Student: The target is a glycine zipper 2TM domain-containing protein from Bacillales.

Target sequence: MLDESNTDSLDHKVSTLSKGCGKNGHNVYWWGYNLYFDCNETRSLYQSFKAGGGATSGIAAISRFIPVPPTQLASAIAGVIGGGLVGFGQMIQDEHEGHGVRIRFTGLGYAAVPSGVFPQ

Starting minibinder: MEKKISIKDFVEFFGKAAGELNKLYANVIGKLTKEERRELSKERRKLDRELEAVLESAPPDGEVSESVFRKLKKKNARIYRKIKRLIKKKQ

Predicted starting complex, target first:
């Protein structure tokens, strides 16, 4: 009783959330990175960037996978995105269709810059 | 005769092109209608799928067909021109 009813309800919620929220992850390539943020992480990400400060939590989330100081990463993003860090947050929010985003970075380490934001 | 370009040149070109698009897109992102955003997103995703098909498996000493490179350059140029037109329209 508990096991079957609970399992069915849990399985339905997990399956729906899994298919609807996207994944968290990353791939490292010789040319750069693909970073994957699920729907919850994407919301946190664009809220941080759109807040207008240094986007500390958003930058930290990305710097976990791109091995440069957070200030370098913030400068790299702001330098190639019109509207700077806030503009980047707006791009992320616009591409978030409830299923998270994938952010492509071209270049490795200190050369890494964002080259695209896409829905999952 | 098979015409090719190096994958490194491919990556360099599209990395620079993406940076320019990101700069332009951010200037207009808050001003687009739902339809304009959807249309741009459709074209950007189509280009992205083809770029990823090349990028995901390409070794650094690899090559890309010149015809594929030219096709993707044309798609990128269309998106670029469309964003520039939207920027002017929304001024």
């Amino acid at each position: 009783m508990l096991d079957e009813s609970n399992t069915d309800s849990l399985d339905h919620k997990v399956s729906t959330l899994s298919k609807g929220c996207g994944k968290n992850g990353h791939n490292v390539y010789w040319w750069g990175y693909n970073l994957y943020f699920d729907c919850n992480e994407t919301r946190s990400l664009y809220q941080s960037f759109k807040a207008g400060g240094g986007a500390t939590s958003g930058i930290a989330a990305i710097s976990r996978f791109i091995p440069v100081p957070p200030t370098q990463l913030a400068s790299a993003i702001a330098g190639v995105i019109g509207g700077g860090l806030v503009g980047f947050g707006q791009m992320i929010q616009d591409e978030h269709e409830g299923h998270g985003v994938r952010i492509r970075f071209t270049g490795l380490g200190y050369a890494a810059v964002p080259s695209g934001v896409f829905p999952q | 005769m098979e015409k090719k370009i190096s994958i490194k040149d491919f990556v360099e070109f599209f990395g620079k092109a993406a940076g320019e698009l990101n700069k332009l897109y951010a200037n207009v992102i808050g001003k687009l209608t739902k339809e304009e955003r959807r249309e741009l997103s459709k074209e950007r995703r189509k280009l992205d799928r083809e770029l990823e098909a090349v990028l995901e498996s390409a070794p650094p000493d690899g090559e890309v067909s010149e015809s594929v490179f030219r096709k993707l350059k044309k798609k990128n140029a269309r998106i670029y021109r469309k964003i520039k037109r939207l920027i002017k329209k929304k001024q």

Tutor: All structures and outcomes here are computed predictions, with no experimental measurement behind them.

Student: How does the binder mutation D48G fare?

Tutor: It ranks far worse than the start. Asp48, on the binder's second helix, forms salt bridges with the target's Arg102 and Arg104 and rests against its Phe118. Glycine keeps only a backbone hydrogen bond to Arg104, and the binder's Glu52 also loses its bridge to that arginine. These arginines seem to need acidic partners.

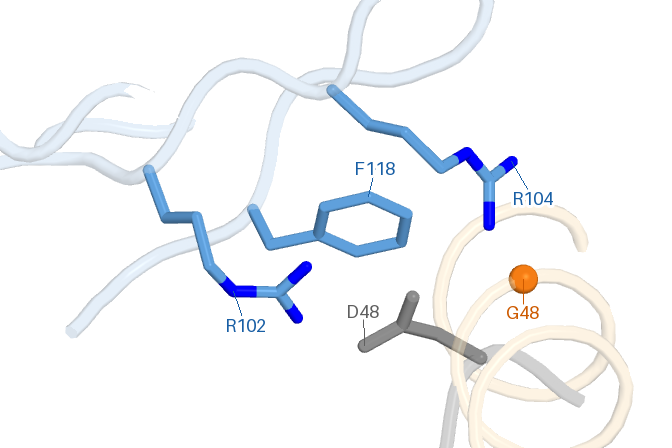
D48G beside target Arg102, Arg104 and Phe118, with the old side chain gray, the new orange and target residues blue. Throughout, dashed lines are the polar contacts of just the one model drawn; the text goes by what most predictions agree on, which may be fewer bonds.

Student: What about I29H?

Tutor: That scores far below the start. Ile29, on the binder's first helix, lies against the target's helical Gln90, Met91 and Asp94. Histidine still meets Gln90 and hydrogen-bonds to Asp94, but loses Met91. The polar ring is probably a poor substitute for that hydrophobic contact.

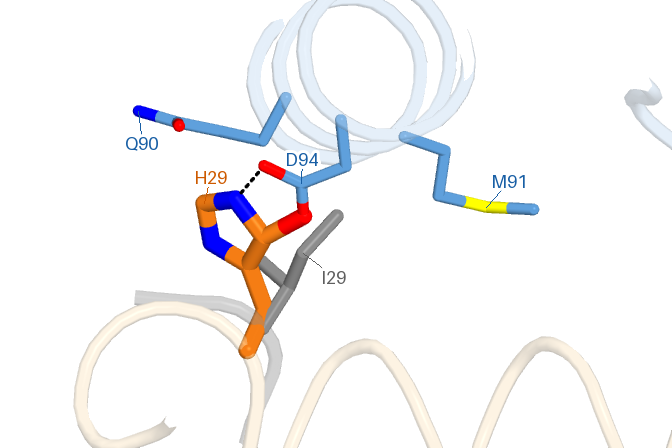
I29H with target Gln90, Met91 and Asp94.

Student: And D48E?

Tutor: It ranks far worse, with no reliable placement on the target. Glutamate keeps the charge but is one carbon longer, so pairing with the target's Arg102 and Arg104 may depend on aspartate's exact reach.

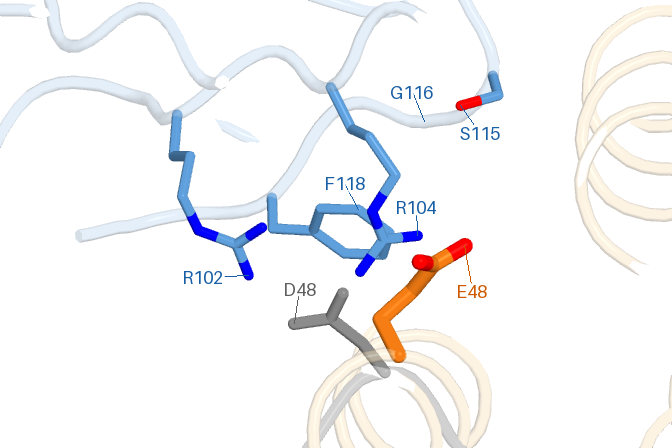
D48E, overlaid on the earlier pose, near target Arg102, Arg104 and Phe118.

Student: What does G19A do?

Tutor: This candidate ranks better and becomes the current lead. The binder's Gly19 only grazes the target's Val80, and alanine makes no steady contact, so contacts don't explain the gain. Alanine may stabilize the first helix, since it favors helical structure more than glycine does.

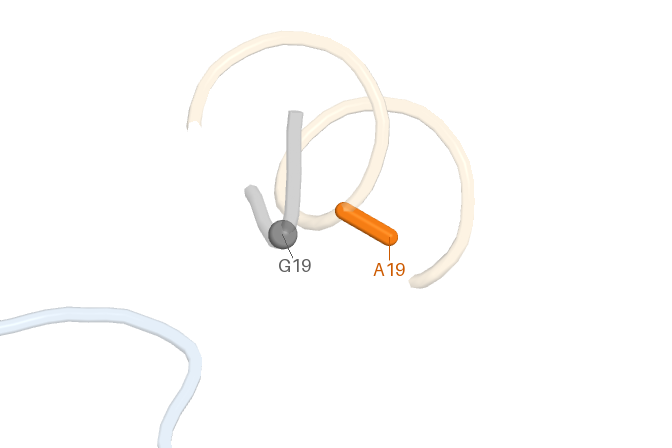
G19A, with no target residue close enough to draw.

Student: And D48G on this background?

Tutor: It scores far below the current lead. The salt bridges to the target's Arg102 and Arg104 and the contact with its Phe118 again give way to a backbone hydrogen bond with Arg104.

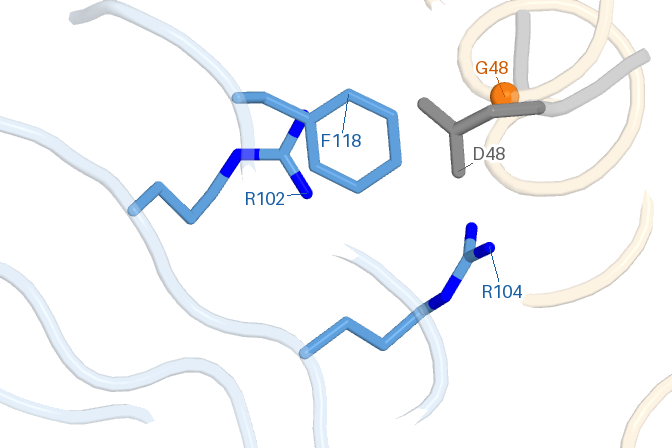
D48G with target Arg102, Arg104 and Phe118.

Student: How about V11I+R44Y+D48R+A58L?

Tutor: The set ranks far worse, and its position on the target is uncertain. In the current lead, Val11 touches the target's Trp30 and Trp31, Ala58 hydrogen-bonds to Trp30 through the backbone, and Arg44 is peripheral. D48R puts a positive charge opposite the target's arginines, a likely problem, though it isn't isolated here.

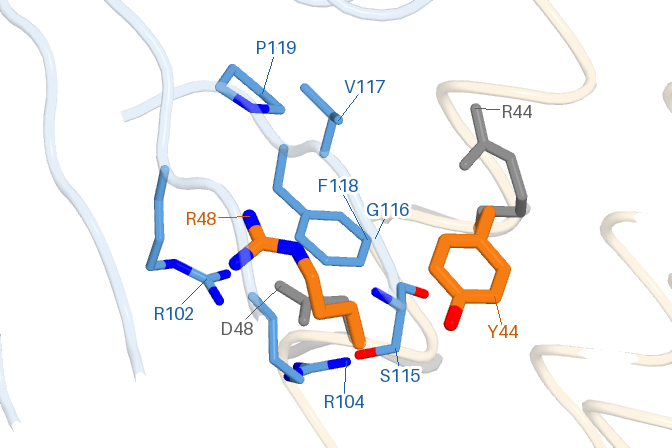
D48R and R44Y, overlaid on the earlier pose, near target Arg102, Arg104 and Phe118.

Student: What happens with I7V+G15A+A18D+E50A?

Tutor: It scores above the current lead, and all four mutations carry forward. On the binder's first helix, Asp18 keeps alanine's contact with the target's Ser115 and adds a salt bridge to its Arg104. Ala15 reaches the target's Thr106, where glycine had no steady contact. Val7 touches the target's Trp30 as isoleucine did, while binder position 50 stays off the interface. The added charge pair plausibly helps, but no single mutation can be credited.

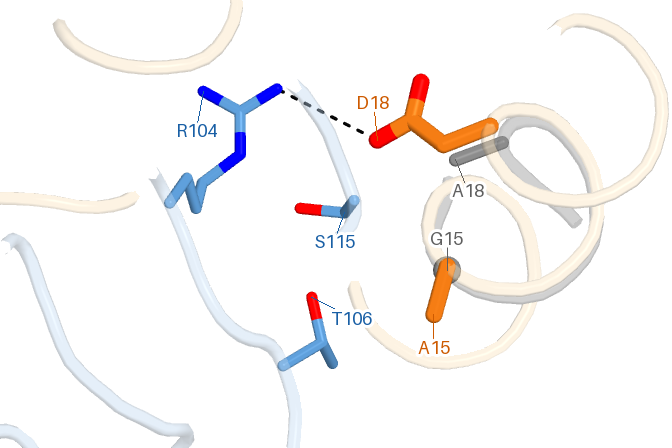
A18D and G15A with target Arg104, Thr106 and Ser115.

Student: And K23P+R45N+L51I+E52P?

Tutor: Far worse is how it ranks, with no dependable binding arrangement. The binder gives up Arg45, which pairs with the target's Glu95 and Glu97, and Glu52, which pairs with its Arg102 and Arg104. A proline also enters each of these two binder helices and may distort it. The causes can't be separated.

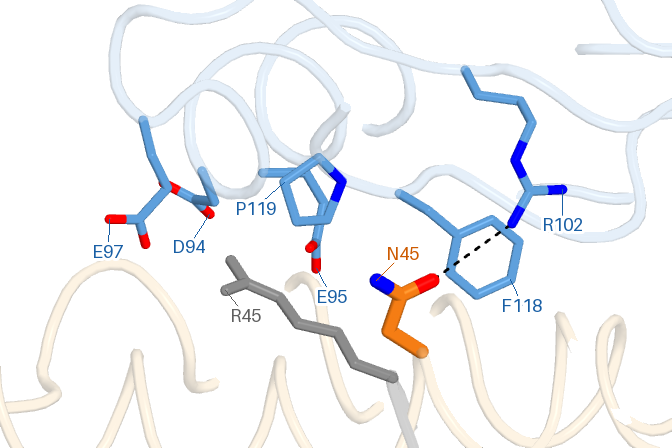
R45N near target Glu95, Glu97 and Pro119.

Student: What about R45L?

Tutor: It falls far below the current lead. Leucine, on the binder's second helix, touches the target's Phe118 but gives up arginine's salt bridges to Glu95 and Glu97 and its contact with Pro119. This acidic patch apparently needs a positive partner.

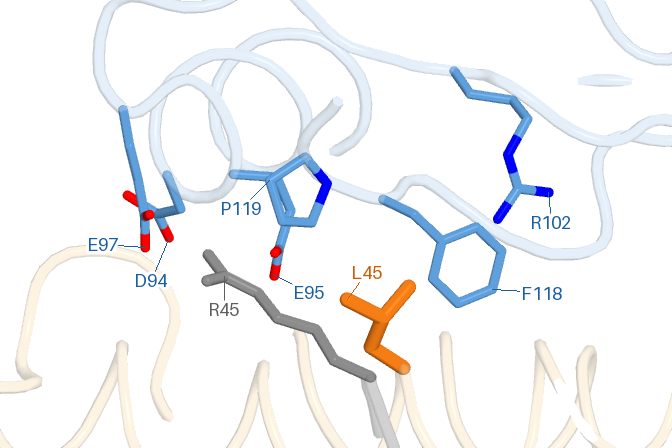
R45L with target Glu95, Glu97, Phe118 and Pro119.

Student: How does A19L+N22D+I29T+E52V do?

Tutor: This candidate ranks far worse and can't be placed with confidence. It puts a charge at binder position 22, beside the target's hydrophobic Ile81, and removes the acid at position 52 facing the target's arginines. Either could hurt, as could the bulkier Leu19 or the more polar Thr29 in the binder.

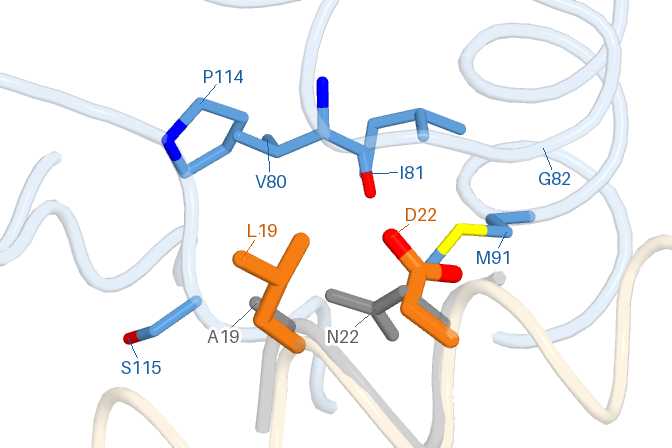
N22D and A19L, overlaid on the earlier pose, near target Val80, Ile81 and Ser115.

Student: And V7I+V11T+N22I+D48L?

Tutor: It scores far below the current lead, without a trustworthy pose. Losing the binder's Asp48 salt bridges could be enough, judging by the single mutations there. The result therefore says little about the binder's Ile22, or its Ile7 and Thr11 near the target's Trp30.

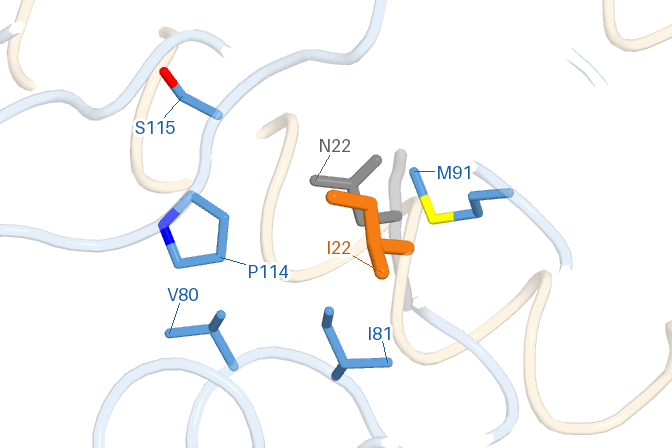
N22I near target Ile81, Met91 and Ser115.

Student: What does R37N give?

Tutor: It ranks worse. Arg37, on the binder's second helix, forms a salt bridge with the target's Asp94. Asparagine still touches that residue and hydrogen-bonds to its backbone, but has no charge. At the target's Glu95, the binder's Arg44 gains a bridge while Arg45 loses one, so the effect spreads.

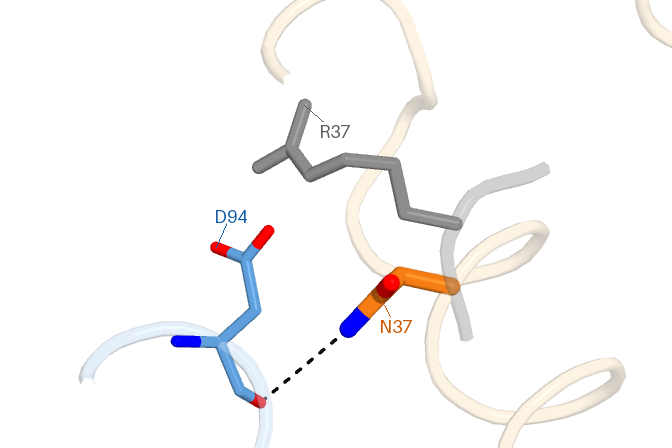
R37N with target Asp94.

Student: How about V7I+K23R+R44M+P59F?

Tutor: The combination ranks far worse, with no convincing placement. The binder's Val7 and Lys23 touch the target's Trp30 and Val80 respectively and are replaced conservatively, while its Arg44 and Pro59 only skim the surface. Those contacts don't explain so large a drop.

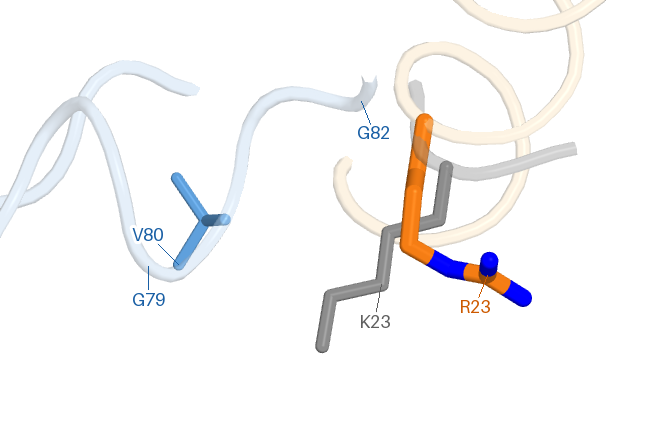
K23R, overlaid on the earlier pose, near target Gly79, Val80 and Gly82.

Student: And R37K?

Tutor: It scores far below the current lead, although lysine keeps the salt bridge to the target's Asp94. As with asparagine, the binder's Arg45 loses its bridge to the target's Glu95. Arginine's shape may support this whole network, but the contacts don't show why lysine costs more than asparagine.

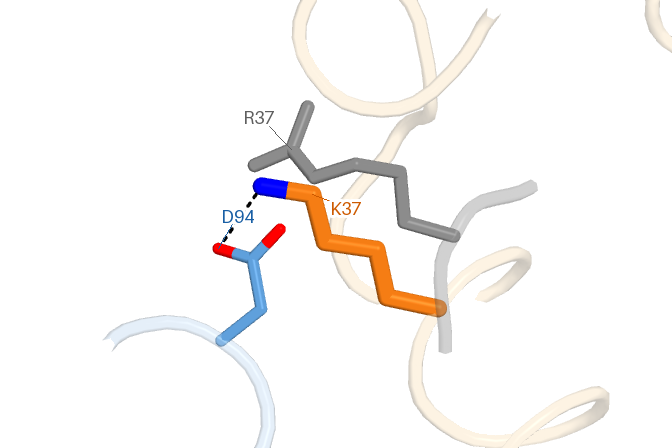
R37K with target Asp94.

Student: What about Y25D+R44Q+R45F+E56D?

Tutor: That ranks far worse, and no reliable complex emerges. The binder loses two arginines near the target's acidic patch, including Arg45 with its salt bridges, and gains Asp25 near the target's Asp94. Poorer charge matching is a reasonable guess, with no single mutation established as the cause.

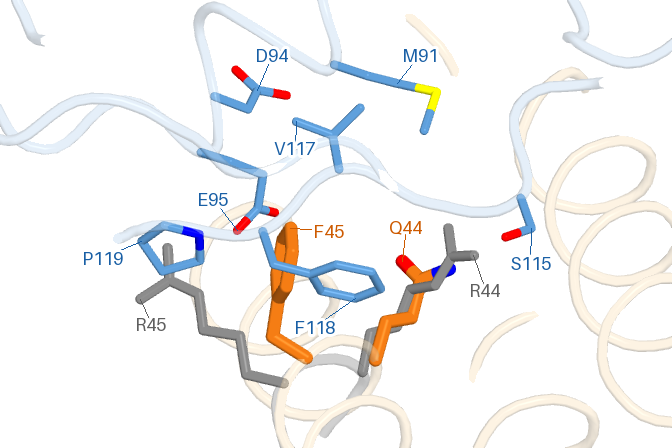
R45F and R44Q, overlaid on the earlier pose, near target Glu95, Phe118 and Pro119.

Student: And K23R+Y25L+A26R+I29N?

Tutor: It lands far below the current lead, its pose unresolved. All four lie on the binder's first helix. Ala26 sits against the target's Gly82, where arginine may not fit, and Ile29, beside the target's Gln90, turns polar. Both explanations remain inferences.

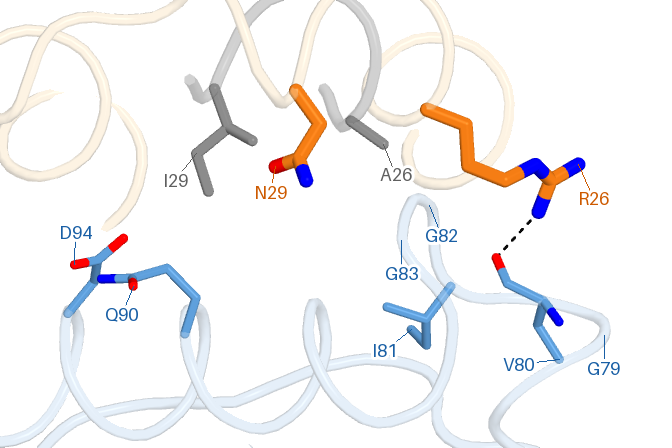
A26R and I29N near target Ile81, Gly82 and Gln90.

Student: How does N22L fare?

Tutor: It ranks better and becomes the current lead. The binder's Asn22 touches the target's Ile81 and hydrogen-bonds to the backbone of its Ser115. Leucine gives up that bond but nestles among Ile81, Phe88, Met91, Pro114 and Ser115. Filling this largely hydrophobic pocket probably outweighs the loss. The binder's Val11 and Glu12 also gain contact with the target's Leu108.

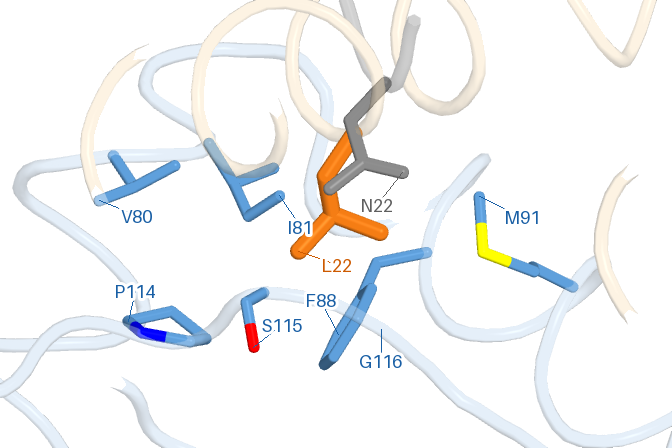
N22L with target Ile81, Phe88, Met91, Pro114 and Ser115.

Student: And A15M?

Tutor: It ranks about the same, so alanine stays. Both side chains touch the target's Thr106. The binder's Glu52 gains a hydrogen bond to the target's Asn34, but contacts with the target's Leu108 disappear, and such shifts may cancel out.

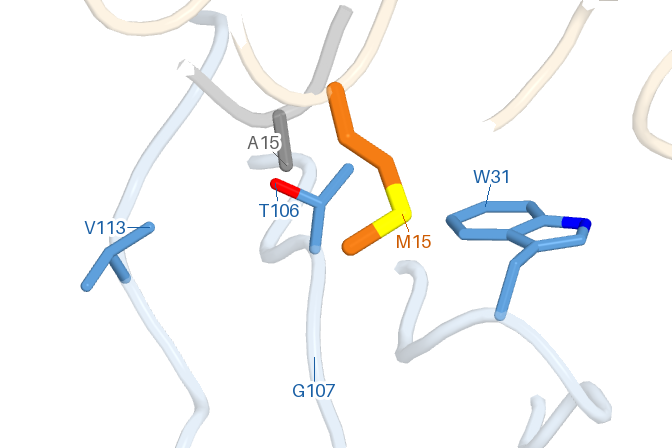
A15M with target Trp31, Thr106, Gly107 and Val113.

Student: Which design comes out best overall?

Tutor: The one carrying I7V+G15A+A18D+G19A+N22L+E50A. It ranks far better than the start, with a confidently predicted interface.

Final sequence: MEKKISVKDFVEFFAKADAELLKLYANVIGKLTKEERRELSKERRKLDRALEAVLESAPPDGEVSESVFRKLKKKNARIYRKIKRLIKKKQ

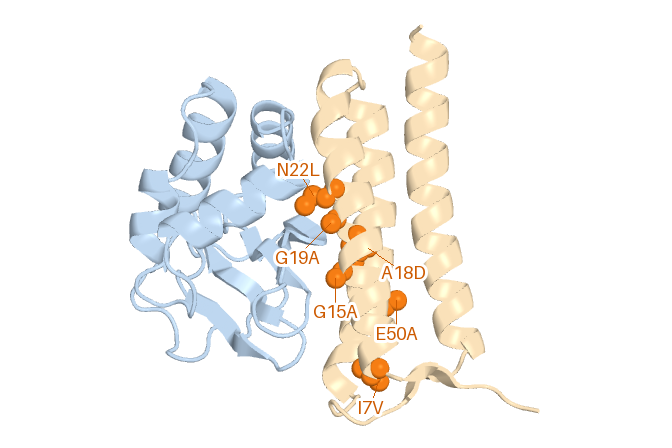
The final complex, with the target pale blue, the binder pale orange and side chains that differ from the start as orange spheres.

Student: What does this target want from a binder?

Tutor: The predictions favor charge matching on both sides of a hydrophobic pocket. Arg102 and Arg104, on the target's strands, suit acids: aspartate specifically at binder position 48, supported by Glu52 and probably Asp18. The target's Asp94, Glu95 and Glu97 suit the binder's Arg37 and Arg45.

The pocket lined by the target's Ile81, Phe88 and Met91 favors leucine at binder position 22, with Ile29 covering Met91 nearby. The binder's Val7, Val11 and Leu55 meet the target's loop residues Trp30 and Trp31, though none is tested alone. Alanine is preferred to glycine at binder position 19, while extra bulk at 15 brings no clear gain.

The predictions argue against removing the key charges, putting histidine at binder position 29 and, less directly, placing prolines in the helices. Even keeping the charge is no guarantee, as D48E and R37K show.